# Reading mutations in a minibinder for 3-isopropylmalate dehydratase

The target is 3-isopropylmalate dehydratase.

Target sequence: MRPMYAVAILFLLAGCSSVPAEKTRAIPAERLLGYQQPVSGGGRLEVHRDYGYLGGGCYVAFLIDRQVAARIGVGEEASFQVPAGEHVVGIGIDTQDDTLCGKGLLNRELRTRIAADGNARFRIVSEASSGFDIRAE

Starting binder: HHHYSQEEAKELFREGIEELDEIQEEFEDYVEAGEITEKDADYFLRAYENLLHVFEYYAEQPNIDEEVVEETMEELEEFAELLEELANQ

All structures and binding outcomes here are computed, and none has been measured.

## Design 1: Y43->D/N50->E/E74->V

How does the starting binder, our first reference, respond to new acids in helix 2 and a valine in helix 3?

Result: It ranks far lower, and the reference stays. Binder Y43 had rested against target G57 and C101, while N50 hydrogen-bonded to the target's G52 backbone and touched G56 and V74. Binder E74 had no stable partner. No reliable pose remains, perhaps because charges fit these snug sites poorly.

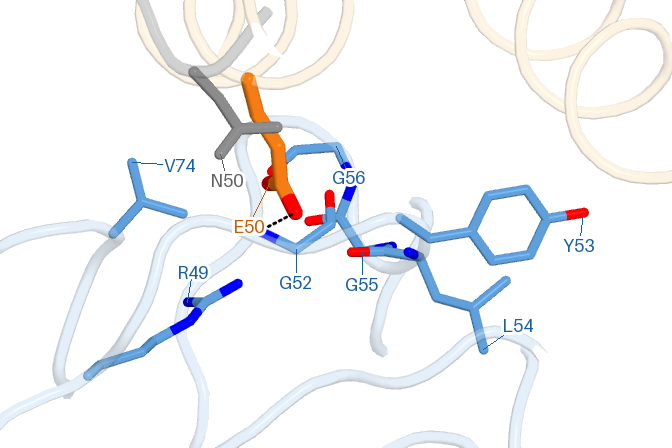
N50->E near target G52, G56 and V74, with the old side chain gray, the new one orange and target residues blue. Dashes in these pictures mark polar contacts in a single prediction; only those that persist from model to model count as bonds in the text.

## Design 2: Y58->K/D65->P/E75->R

What about two positive side chains and a loop proline?

Result: Predicted affinity is about the same, so nothing is kept. Binder Y58 had hydrogen-bonded to the backbone of target C16 and S17, which lysine only grazes. R75 lies against target Y53 as glutamate did, and position 65 stays unengaged. Binder Y57 gains target P20, while E49 loses target Y51.

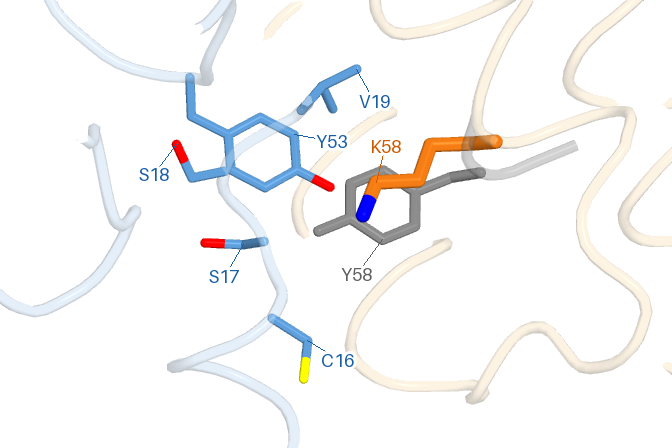
Y58->K beside target C16, S17, V19 and Y53.

## Design 3: A47->S/E56->Q/T72->S

Do three conservative mutations matter?

Result: The ranking holds level, and the reference stands. Binder S72 hydrogen-bonds to and presses against target Y53, which threonine only brushed. Position 47 still skims target G56 and G57, and 56 has no partner.

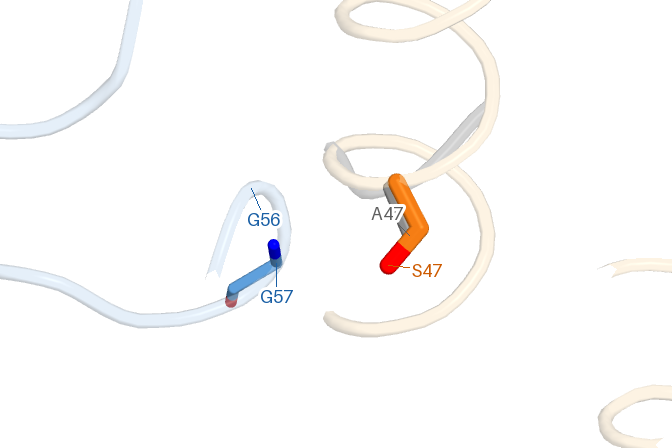
A47->S next to target G56 and G57.

## Design 4: Y58->K/T72->S/E75->R

What happens when these earlier mutations are combined?

Result: The modelled interaction gets much stronger, and this becomes the reference. Binder K58 trades tyrosine's backbone hydrogen bonds for packing on target Y53. S72 hydrogen-bonds to that same residue, and R75 lies against it. Binder Y57 and V68 gain target P20 and G15, although E49 loses target Y51 and E71 loses target A128.

A tyrosine offers both a hydroxyl for bonding and a ring for long side chains to lean on, so surrounding target Y53 plausibly explains the gain. No mutation earns sole credit, since each appeared before without benefit.

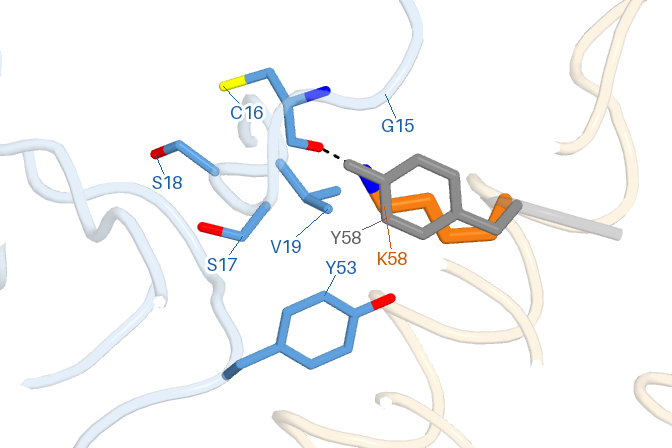
Y58->K among target G15, C16, S17, V19 and Y53.

## Design 5: A47->S/N63->I/D65->P

How do two loop mutations fare alongside a serine in helix 2?

Result: The design is expected to be a weaker binder and is dropped. Binder position 47 still skims target G56 and G57, and neither loop position holds the target before or after. Nearby V68 loses target G15, suggesting an indirect effect of the loop.

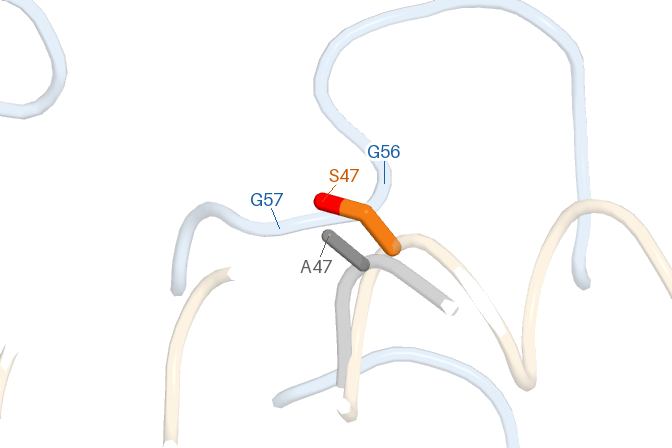
A47->S beside target G56 and G57.

## Design 6: D65->P/E74->L/L86->F

And the proline with two hydrophobic side chains in helix 3?

Result: Predicted affinity is lower, so the reference remains. None of these positions has a steady contact in either design, yet binder V68 again loses target G15. Proline, shared with design 5, may constrain this loop unfavorably, though it is never tested alone.

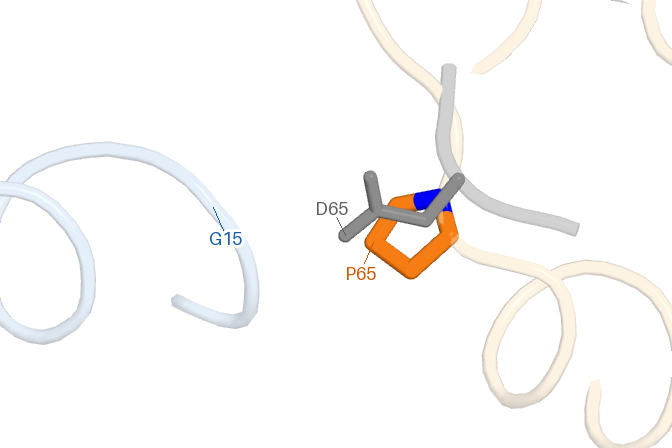
D65->P near target G15.

## Design 7: Y43->F/Y57->S/E71->L

What follows from replacing two tyrosines and a glutamate?

Result: These mutations are expected to hurt and are discarded. Binder F43 keeps target G57 and C101 but loses C58. The short S57 keeps target V19 but loses P20, and L71 leaves target Y53. The pose shifts, bringing binder L12 and E15 to Y53 while K58 and S72 let go of it.

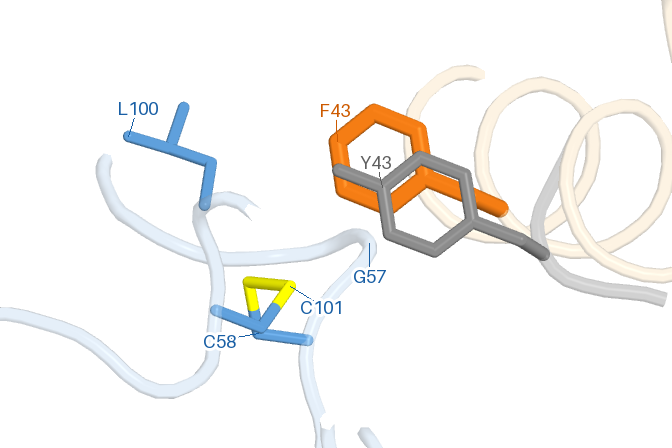
Y43->F with target G57, C58, L100 and C101.

## Design 8: K58->Y/S72->K/R75->L

Suppose tyrosine returns to 58, with new residues at 72 and 75?

Result: The modelled interaction gets far weaker, and we keep the reference. All three positions leave target Y53 as the pose moves. Binder Y58 and K72 hydrogen-bond to the backbone of target C16 and S17 respectively, and L75 meets target L54. These contacts apparently cannot replace the arrangement around Y53.

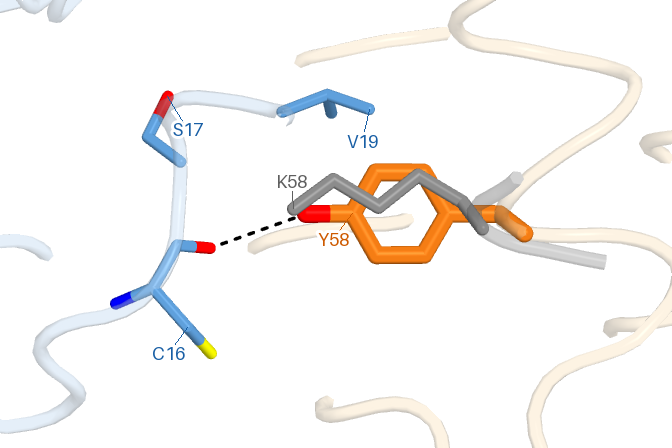
K58->Y near target C16, S17 and V19, with the old binder laid onto the new pose.

## Design 9: V54->Y/V68->M/E71->F

What do larger side chains do here?

Result: The design ranks much lower and is set aside. Binder V54 had nestled among target V19, Y51, G52 and Y53, whereas tyrosine keeps only G52 and Y53. M68 moves from target G15 to Y53 and A128, and F71 stays on Y53. Binder Y57 loses target P20 and K58 loses Y53, so crowding is a reasonable guess.

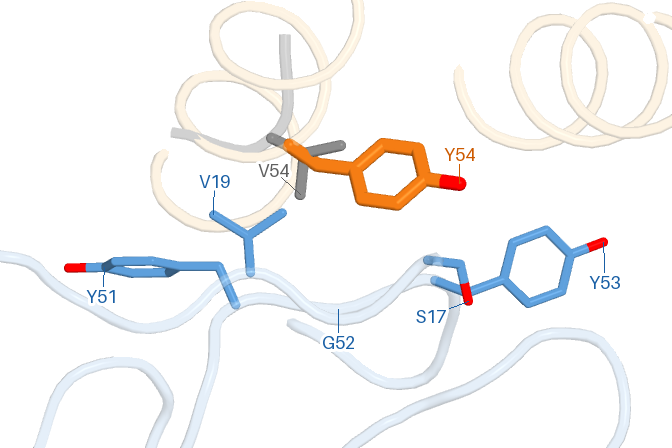
V54->Y among target V19, Y51, G52 and Y53.

## Design 10: F13->L/A41->G/N63->I

What comes of changing helix 1, helix 2 and the loop together?

Result: Predicted affinity is higher, making this the reference. None of the three positions steadily touches the target before or after, and binder K58 stops packing on target Y53. The contacts do not explain the gain.

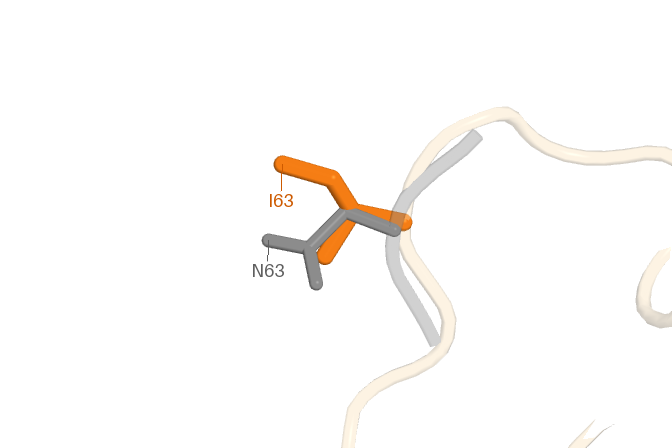
N63->I, with no target residue close enough to draw.

## Design 11: E32->A/E38->Q/L45->A

Does removing two acids and a leucine register?

Result: The modelled interaction is essentially unchanged, so the reference holds. All three positions lack steady target partners. Binder E49 regains its hydrogen bond and packing with target Y51, to no evident advantage.

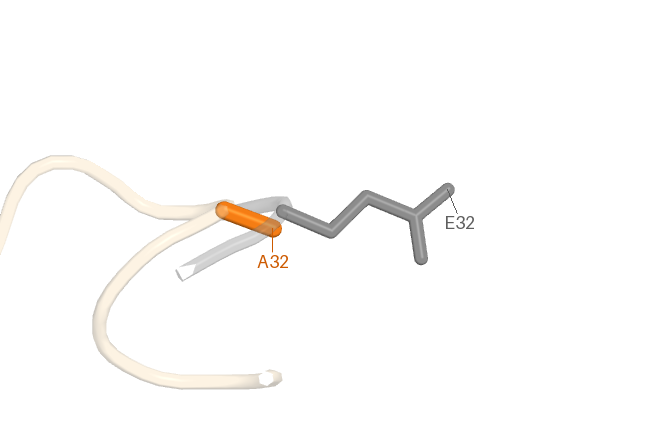
E32->A, with no target residue near enough to show.

## Design 12: E18->A/A47->S/L86->F

How about one mutation in each helix?

Result: It ranks alongside the reference and is not adopted. Binder F86 newly reaches target L100, and K39 adds a salt bridge to target D97. Position 18 stays unengaged, and 47 still grazes target G56 and G57. Extra contacts need not raise predicted affinity.

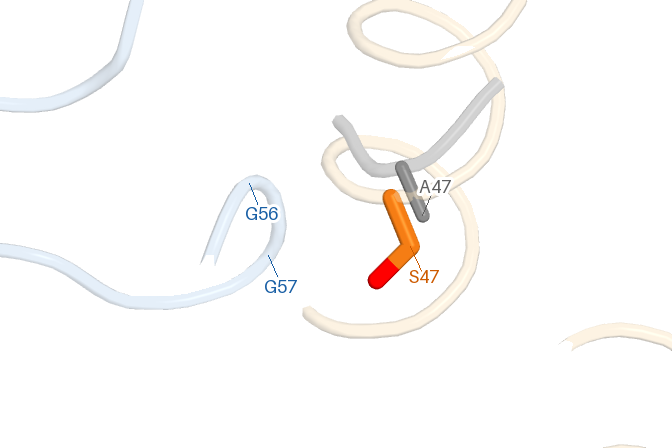
A47->S facing target G56 and G57.

## Design 13: Q24->H/E38->Q/L86->F

Does the phenylalanine behave differently in other company?

Result: Predicted affinity hardly moves, and the reference stays. None of these positions holds the target, so F86's earlier contact with target L100 looks unreliable.

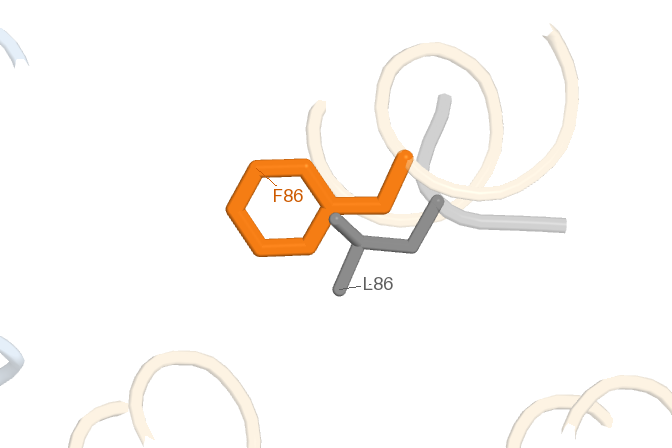
L86->F, with no target residue within drawing range.

## Design 14: A47->S/E70->D/L86->F

What if a shorter acid in helix 3 joins the serine and phenylalanine?

Result: Binding is expected to be similar, so nothing carries forward. Binder positions 70 and 86 remain unengaged, and 47 skims the same target glycines. The binder's V68 backbone gains a hydrogen bond to target Y53.

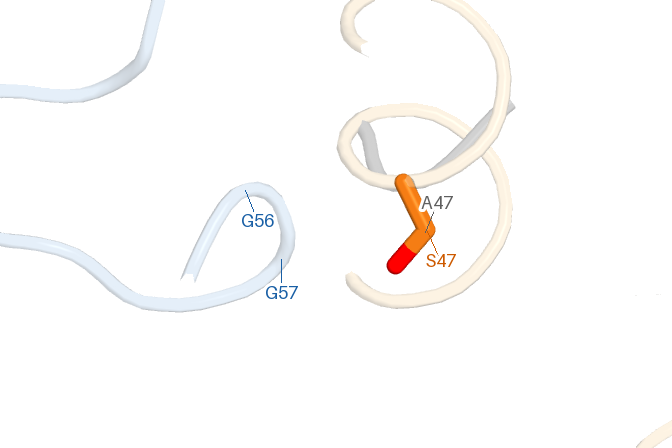
A47->S alongside target G56 and G57.

## Design 15: D29->E/A47->S/D65->P

How does the loop proline fare in this reference?

Result: The ranking is about even, leaving the reference in place. Binder position 65 loses a faint touch on target G15, 29 has no partner, and 47 behaves as before. Any cost of proline seems to depend on the surrounding sequence.

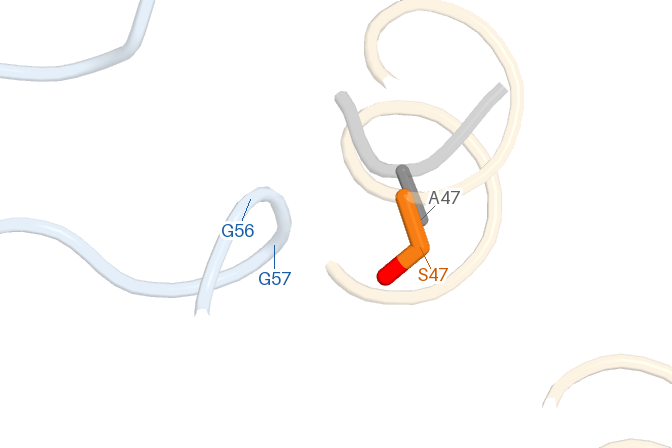
A47->S close to target G56 and G57.

## Design 16: R46->W/N50->W/E67->N

What is the effect of two tryptophans in helix 2 and an asparagine in helix 3?

Result: This is expected to be a far weaker binder and is dropped. Binder R46 had hydrogen-bonded to target Y59 and the G57 backbone, and N50 to the target's G52 backbone. E67 only brushed target C16. No dependable pose emerges, and rigid rings may be unable to reproduce those close polar contacts.

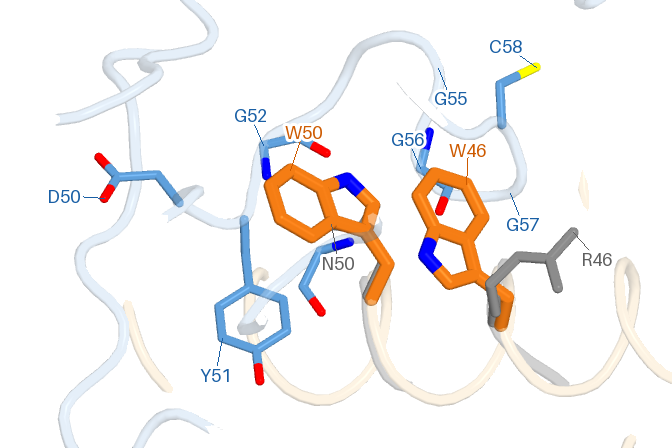
R46->W/N50->W laid onto the earlier pose, near target Y51, G52, G56, G57 and V74.

## Design 17: R46->I/E49->M/E71->A

What happens when three charged residues become nonpolar?

Result: Predicted affinity is much lower, and the reference is retained. The new side chains cannot supply R46's hydrogen bonds or E49's salt bridge to target R25, and alanine shortens a side chain that lay against target C16 and Y53. The model finds no trustworthy pose, plausibly because of these combined losses.

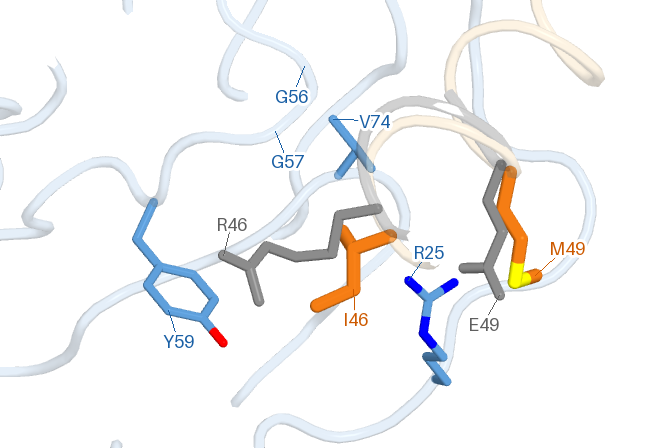
R46->I/E49->M laid onto the earlier pose, near target R25, G57 and Y59.

## What this target wants from a binder

The best is design 10, which ranks far above the start and has a confidently predicted interface. It carries F13->L/A41->G/Y58->K/N63->I/T72->S/E75->R.

Final binder: HHHYSQEEAKELLREGIEELDEIQEEFEDYVEAGEITEKDGDYFLRAYENLLHVFEYKAEQPIIDEEVVEESMERLEEFAELLEELANQ

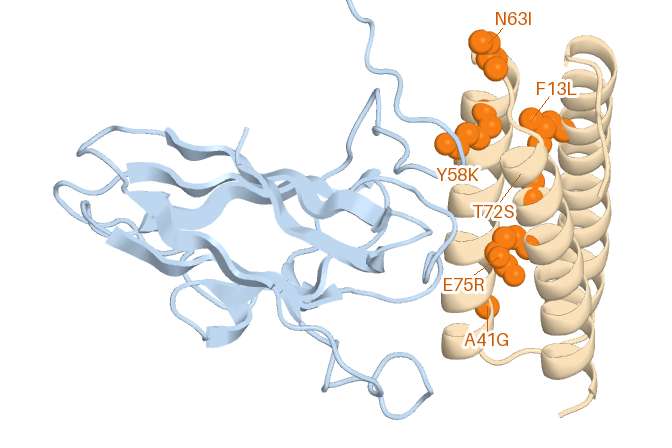
The final complex, with the target pale blue, the binder pale orange and side chains that differ from the start as orange spheres.

Because mutations came in groups, preferences at single positions are inferences. Against the target's glycine-rich loop, the predictions favor a binder helix 2 with tyrosine at 43, arginine at 46 and asparagine at 50. Glycines leave backbone accessible, which suits close packing and hydrogen bonding. Binder K39 and E49 supply opposite charges for target D98 and R25.

Further along, they favor H53 against target Y51, a compact valine at 54, and a tyrosine at 57 spanning target V19 and P20. Binder K58 ends up hydrogen-bonding to the backbone of target G15 and S17, with V68 also against G15. Target Y53 is best served by a small hydroxyl-bearing S72 flanked by the long E71 and R75.

The predictions argue against acids at 43 and 50, nonpolar or bulky replacements for R46, added bulk around 54, and stripping away the partners of target Y53. Proline at 65 calls for caution. Mutations away from the interface are often neutral, but some move the ranking in either direction.